# Mutating a nanobody against a Candidatus Cloacimonadota RNA-binding protein

The nanobody covered a patch of β-strands and flanking helices, where aromatic and aliphatic side chains lay among charged ones. This surface belonged to an RNA-binding protein from Candidatus Cloacimonadota, possibly represented here by a single domain.

Target sequence: MKRVGKILEKVIKDLGIYKRFNEQKSLLYWNESVGDRISGKTKPLYAKNGKLIVEVENNVWMNELSFLKPEIIKKINQKIGSNAIDDILFFLKRG

Starting nanobody: QVQLQESGGGLVQPGGSLRLSCAASGRLSDDYDMSWFRQAPGKEREFVAVAPSGGDGTFYADSVQGRFTVSRDDAKNTVYLQMNSLKPEDTAVYYCAIFEFGSTGYAKKYWGQGTQVTVSA

Structure prediction before any mutation:
Amino acid sequence: MKRVGKILEKVIKDLGIYKRFNEQKSLLYWNESVGDRISGKTKPLYAKNGKLIVEVENNVWMNELSFLKPEIIKKINQKIGSNAIDDILFFLKRG
Amino acid sequence: QVQLQESGGGLVQPGGSLRLSCAASGRLSDDYDMSWFRQAPGKEREFVAVAPSGGDGTFYADSVQGRFTVSRDDAKNTVYLQMNSLKPEDTAVYYCAIFEFGSTGYAKKYWGQGTQVTVSA
């Protein structure tokens, strides 16, 4: 049956959309997950392939956030309701 | 080193359209995202759009969603920003940026020199 190939392609595309949608929810929950102090020094930009990309004001915050990653990821994924994010990648606001 | 060259900026009336392009040259890994930022006078640089490597995954700032479209031509290492329904608030220097991801968990970033977009009646 040739229709199985078309139905499968649609399902795969829909699953990719759901994956990307869940990844993008991480931006929505960033401030809540890190608290007011950290949110004022960071800006989540986008997510892809399980990685949340975050702009950070300076190196001191970058180092501190690197130590906090596992706890932040856990909080974000709890709010999303799935294990959508497996890493956070940082870069400095001014390069 | 990677070099980025933006083009396509200019003066346009409200409601008009512009298409920006940015060509990358130099050595890049296979995993890099191409993006656009902008900086208006007196404001901080802000994210506009990103075209991640590996297909569908474009993402836009809320202020441009539905009006701007980012795309990339990997054969030319070029990213484009189609800007429609332009508003005076879109006036800014637009920067191309590349985020190159390695094994260290930190993104290496490269910036272009910027191209001016001015939207005025």

All structures and mutational effects came from calculations on the interface, with nothing measured experimentally. Numbering runs sequentially along each chain, without an antibody scheme. Every step mutated the best nanobody so far, called the parent, and was compared with it.

## Step 1: p.Ser53Ile + p.Phe101Ile + p.Gly105Tyr

These mutations brought a large predicted loss. In the parent, CDR3 Phe101 rested on target Ile53 and Leu89, while binder Ser53 and Gly105 only grazed the surface. The variant could not be placed reliably. Removing the ring from that hydrophobic patch may have mattered, but the three effects were inseparable.

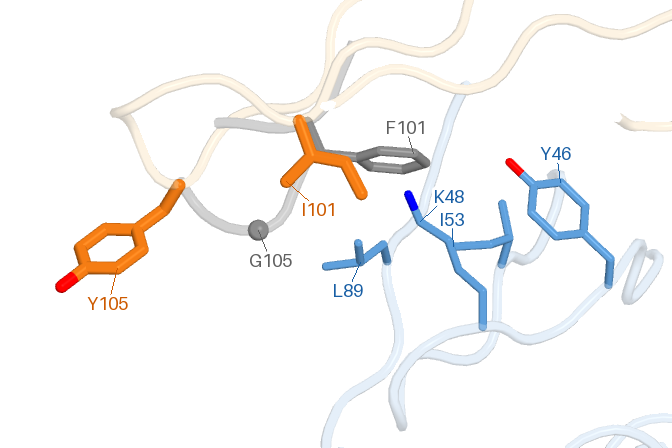
p.Gly105Tyr + p.Phe101Ile overlaid on the parent's pose, with old side chains gray, new ones orange, and target Tyr46, Lys48, Ile53 and Leu89 blue. Here and below, any dashes link polar atoms that lie close in one sampled model; some don't hold up in repeat predictions, and the text doesn't count them.

## Step 2: p.Asp31Gln + p.Tyr106Leu

A predicted loss followed this pair, leaving no dependable pose. CDR1 Asp31 had formed a salt bridge with target Lys48, and CDR3 Tyr106 had lain against target Met62 and hydrogen-bonded to target Ser66. Glutamine lacks the charge and leucine the hydroxyl, so either could have contributed.

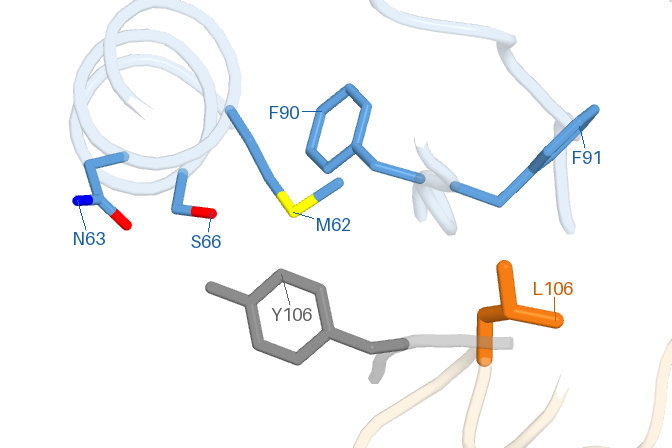
p.Tyr106Leu overlaid on the parent's pose, near target Met62, Asn63 and Ser66.

## Step 3: p.Phe99Met

Methionine at this CDR3 position gave a predicted gain and was carried forward. It touched target Tyr46 and Phe91, as phenylalanine had. Elsewhere, binder Asp56 gained a hydrogen bond to target Asn49, and binder Trp111 one to the backbone of target Gly95, while binder Phe59 left target Leu27. A flexible side chain perhaps let the interface settle differently, though the local contacts did not explain the gain.

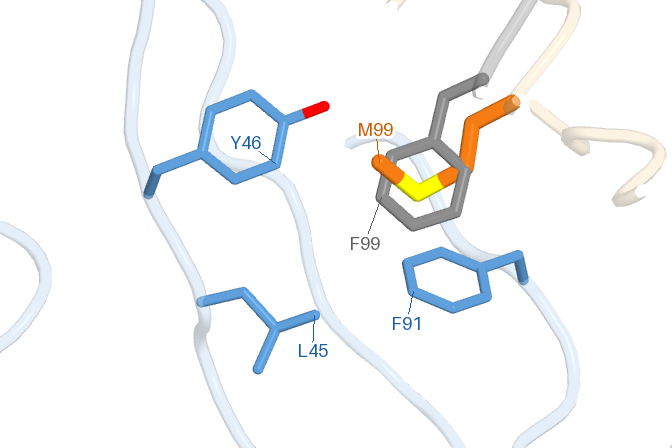
p.Phe99Met beside target Leu45, Tyr46 and Phe91.

## Step 4: p.Lys109Tyr

With tyrosine here, the predicted loss was large. CDR3 Lys109 had paired with target Glu55, lain along target Phe91 and hydrogen-bonded to the backbone of target Leu92. A rigid, neutral ring probably could not do all these jobs, and no convincing complex emerged.

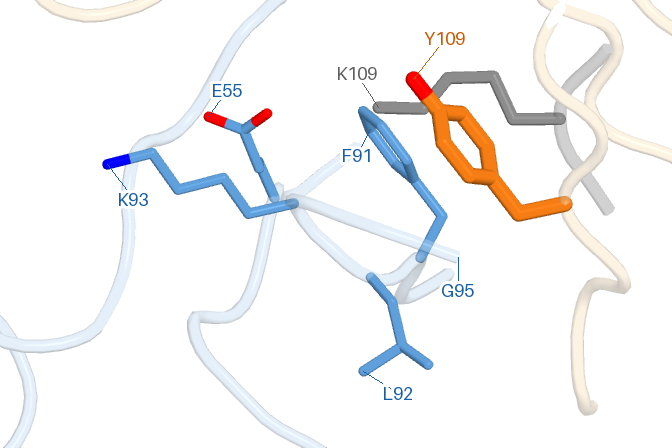
p.Lys109Tyr among target Glu55, Phe91, Leu92 and Lys93.

## Step 5: p.Phe59Leu

Leucine in this CDR2 position caused a large predicted loss. The parent's ring had contacted target Gln24, Tyr46 and Ala47, spanning helix and strand. The variant's placement was uncertain, suggesting that a smaller aliphatic group was insufficient there.

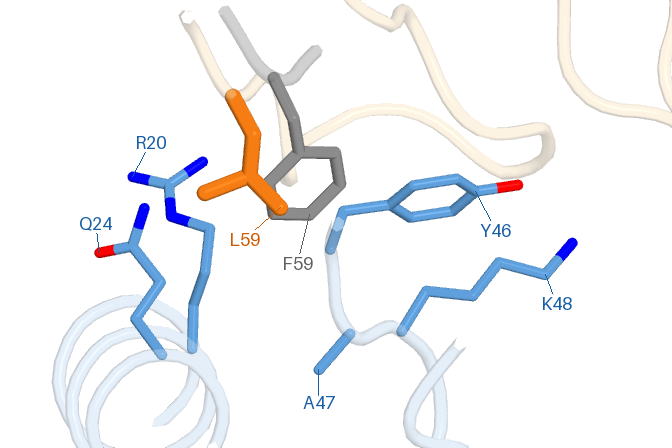
p.Phe59Leu near target Gln24, Tyr46 and Ala47.

## Step 6: p.Gly57Gln + p.Phe59Trp + p.Tyr106Asn

This combination produced a predicted gain and became the parent. Binder Trp59 kept phenylalanine's partners, added target Glu23 and Leu27, and hydrogen-bonded to the backbone of target Ala47, as an indole NH can. Binder Gln57 leaned on target Arg20, which glycine had scarcely reached.

In CDR3, Asn106 gave up tyrosine's packing against target Met62 and its hydrogen bonds to target Asn63 and Ser66. Binder Gly105 and Ala107 also lost backbone bonds to target Phe90. The CDR2 additions plausibly outweighed this, alongside new contacts such as a salt bridge from framework Glu44 to target Arg94, but no mutation was tested alone.

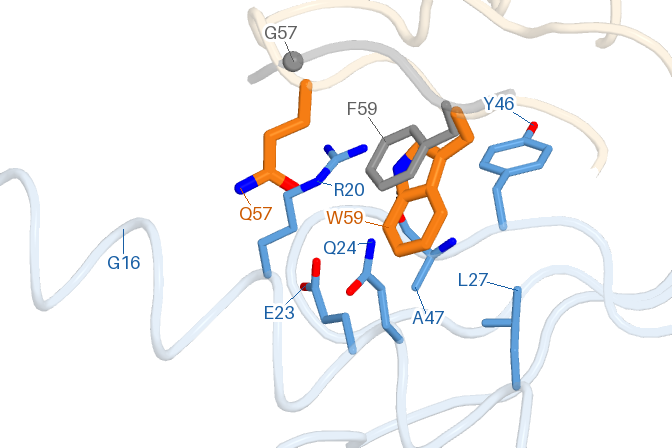
p.Phe59Trp + p.Gly57Gln with target Arg20, Glu23, Gln24, Leu27, Tyr46 and Ala47.

## Step 7: p.Trp59Phe + p.Met99Phe + p.Gly105Leu

The result was a large predicted loss, without a trustworthy pose. The mutations removed the indole spanning target helix and strand, replaced the methionine against target Tyr46 and Phe91, and added bulk near target Phe90. Both phenylalanines had been accommodated in the starting design, so the leucine or the changed context may have contributed.

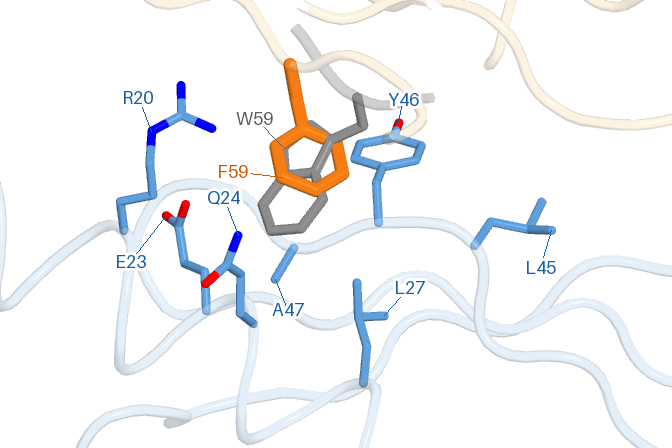
p.Trp59Phe beside target Glu23, Gln24, Leu27, Tyr46 and Ala47.

## Step 8: p.Pro52Thr + p.Phe101Lys

Together these led to a large predicted loss. CDR2 Pro52 had sat against target Tyr46 and Lys48, and binder Phe101 against target Ile53 and Leu89. The variant found no well-defined position. A charge on that hydrophobic patch was a likely cost, although the threonine could not be excluded.

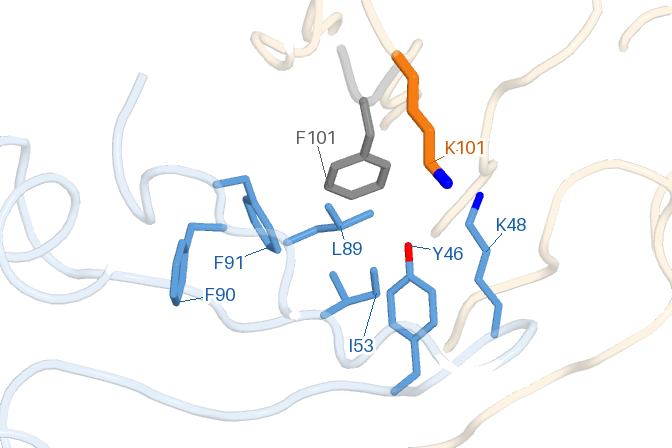
p.Phe101Lys overlaid on the parent's pose, near target Lys48, Ile53, Leu89 and Phe91.

## Step 9: p.Thr104Ser + p.Ala107Gly

Trimming these CDR3 residues yielded a predicted gain, and both mutations were kept. Binder Gly107 restored the backbone hydrogen bond to target Phe90, whereas position 104 made no lasting contact before or after. Alanine had made that bond in earlier designs, so glycine's flexibility may have helped specifically in the altered loop. Binder Phe47, Phe101 and Lys109 also gained packing, while binder Phe37 and Pro52 lost some.

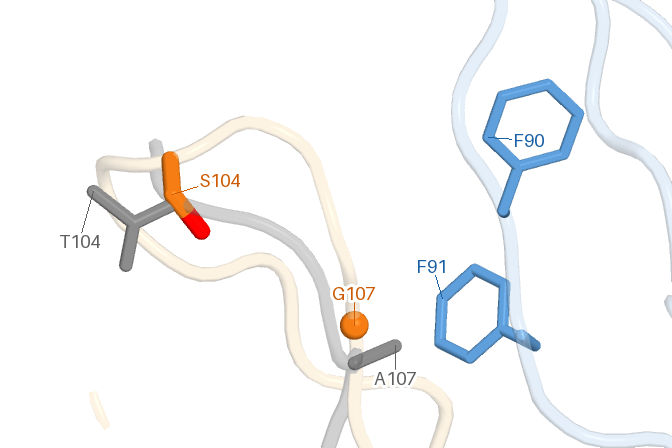
p.Ala107Gly + p.Thr104Ser with target Phe90 and Phe91.

## Step 10: p.Gln57Gly + p.Gly105Phe + p.Lys109Arg

This set came out as a predicted loss. Binder Arg109 retained lysine's interactions and added a bond to the backbone of target Gly95, and binder Phe105 reached target Met62 and Ser66. However, binder Gly57 surrendered the packing and hydrogen bond with target Arg20, and binder Trp59 lost its bond to target Ala47. The extra CDR3 contacts apparently did not compensate for those lost in CDR2.

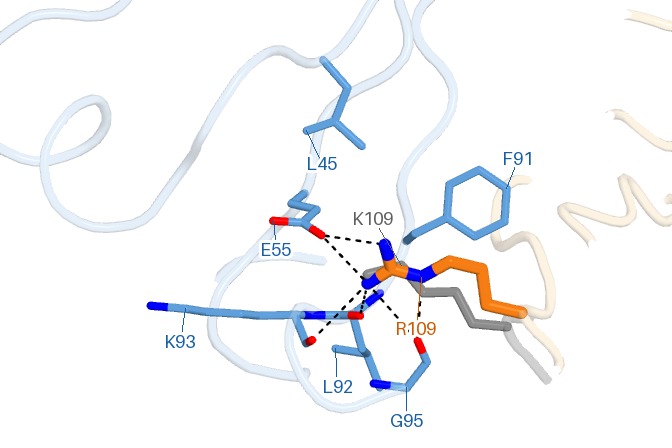
p.Lys109Arg among target Glu55, Phe91, Leu92, Lys93 and Gly95.

## Step 11: p.Pro52Gln + p.Asp56Gly

A predicted gain made this CDR2 variant the new parent. Where proline had only brushed target Lys48, binder Gln52 lay against target Tyr46 and Lys48 and hydrogen-bonded to the backbone of target Ala47. Neighbouring binder Ser53 gained a bond to target Lys48. These additions seemingly outweighed losing the bond from binder Asp56 to target Asn49 and the packing of binder Gln57 against target Arg20, though the glycine may itself have helped.

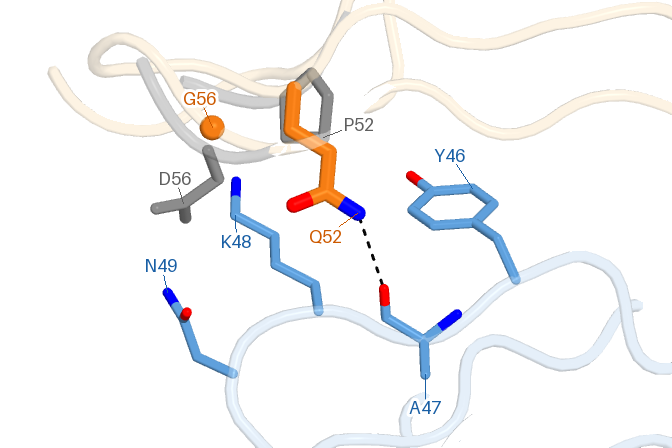
p.Pro52Gln + p.Asp56Gly along target Tyr46, Ala47, Lys48 and Asn49.

## Step 12: p.Val50Met + p.Phe101Glu

The pair incurred a large predicted loss and could not be positioned with confidence. CDR2 Val50 had touched target Tyr46, while binder Phe101 had covered target Lys48, Ile53, Leu89 and Phe91. Burying a carboxylate there would probably be costly, and the longer methionine might have crowded the tyrosine.

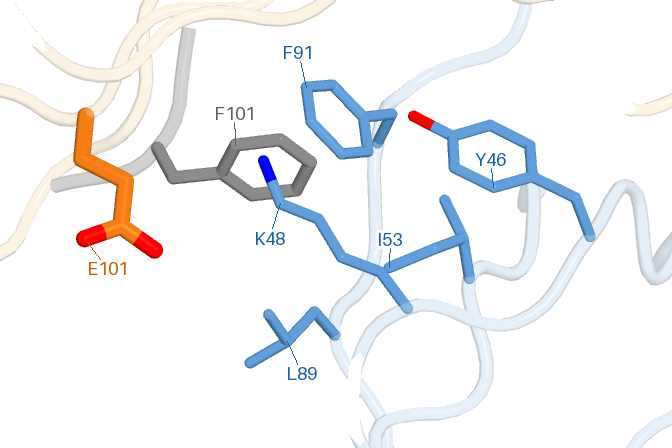
p.Phe101Glu overlaid on the parent's pose, near target Lys48, Ile53, Leu89 and Phe91.

## Step 13: p.Gln57Gly + p.Trp59Phe + p.Gly107Ala

Restoring these three starting residues meant a large predicted loss. Each position gave up a hydrogen bond, respectively to target Arg20 and the backbones of target Ala47 and Phe90. Binder Phe59 also lost target Glu23 while picking up target Leu45, and some packing elsewhere disappeared. This suggested that the bonds mattered collectively, without ranking them.

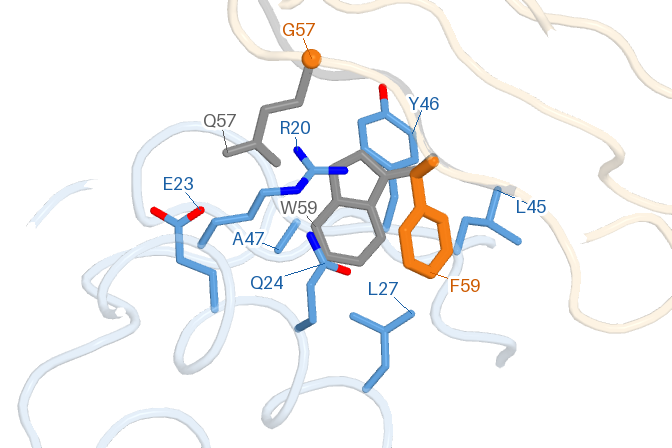
p.Trp59Phe + p.Gln57Gly with target Arg20, Glu23, Leu45, Tyr46 and Ala47.

## Step 14: p.Asp33Thr + p.Glu100Thr

Two threonines gave a large predicted loss and an unresolved pose. CDR1 Asp33 had nestled against target Tyr46 and Lys48, hydrogen-bonding to the first and forming a salt bridge with the second. CDR3 Glu100 had merely skimmed target Phe91, making the missing aspartate the likelier cause.

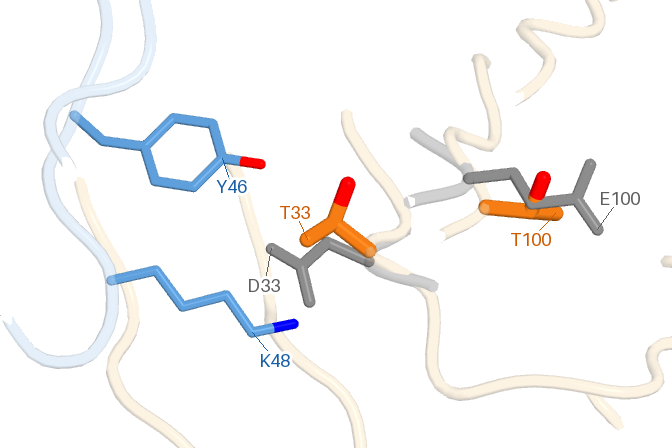
p.Asp33Thr + p.Glu100Thr overlaid on the parent's pose, with target Tyr46 and Lys48.

## Step 15: p.Asp33Pro

Proline alone was enough for a large predicted loss, again with no reliable placement. It could supply neither the hydrogen bond to target Tyr46 nor the charge for target Lys48, and it may also have distorted CDR1.

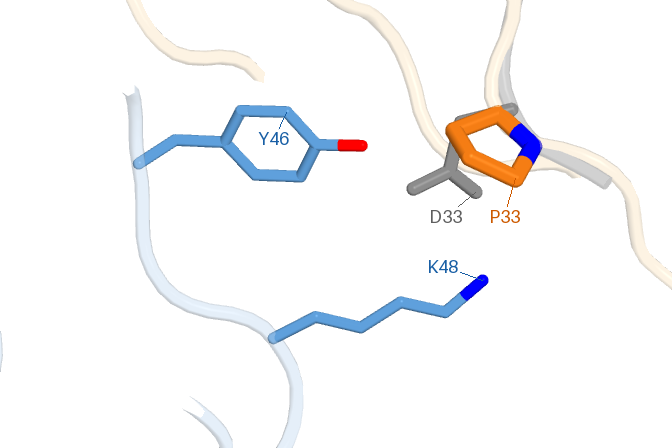
p.Asp33Pro overlaid on the parent's pose, beside target Tyr46 and Lys48.

## Step 16: p.Val50Ile + p.Glu100Met + p.Gly107Val

A large loss was predicted for this trio, whose pose remained uncertain. Binder Val50 had contacted target Tyr46, binder Glu100 had hardly engaged, and binder Gly107 had bonded to the backbone of target Phe90. Branched valine may have disturbed that pairing, but the other mutations could share the blame.

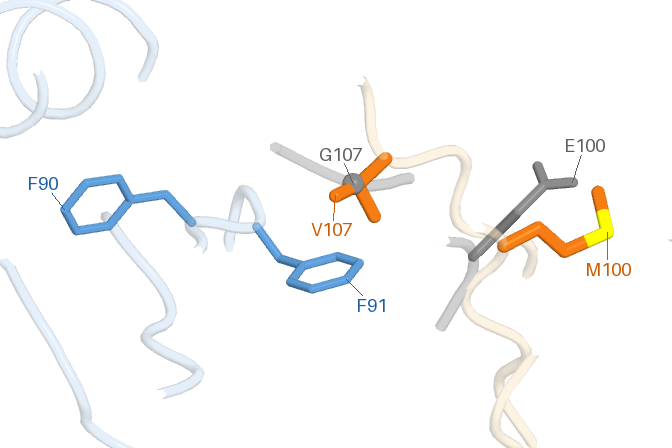
p.Gly107Val + p.Glu100Met overlaid on the parent's pose, with target Phe90 and Phe91.

## The resulting design and the target's preferences

The best design came from step 11 and represented a large predicted gain over the start, with a confidently modelled interface. It carried p.Pro52Gln + p.Asp56Gly + p.Gly57Gln + p.Phe59Trp + p.Phe99Met + p.Thr104Ser + p.Tyr106Asn + p.Ala107Gly.

Final nanobody: QVQLQESGGGLVQPGGSLRLSCAASGRLSDDYDMSWFRQAPGKEREFVAVAQSGGGQTWYADSVQGRFTVSRDDAKNTVYLQMNSLKPEDTAVYYCAIMEFGSSGNGKKYWGQGTQVTVSA

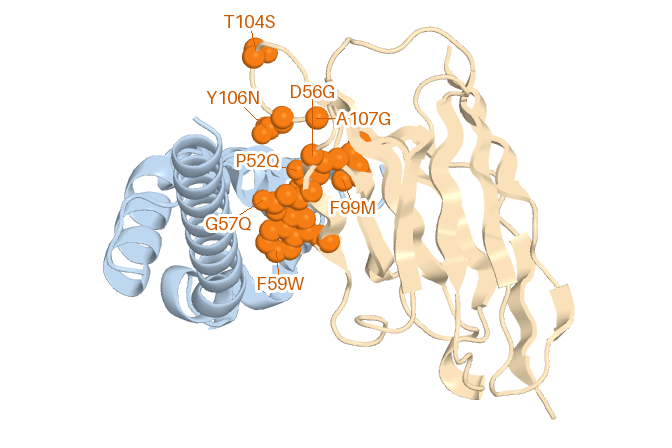
The whole final complex, with the target pale blue, the binder pale orange and side chains differing from the start as orange spheres.

Around target Tyr46, Ala47 and Lys48, the predictions favored a binder with aspartate at 33 and a large aromatic at 59. The best combinations used binder Trp59 and Gln52 to bond to the target backbone, kept binder Asp31 near target Lys48, and offered binder Gln57 to target Arg20.

In CDR3, they favored methionine at 99 against target Phe91, phenylalanine at 101 over target Ile53 and Leu89, glycine at 107 beside the backbone of target Phe90, and a long positive side chain at 109 for target Glu55.

They argued directly against binder Pro33, Leu59 and Tyr109. Replacing binder Phe101 or enlarging binder positions 50, 105 or 107 was also disfavored, although that evidence came only from combined mutations.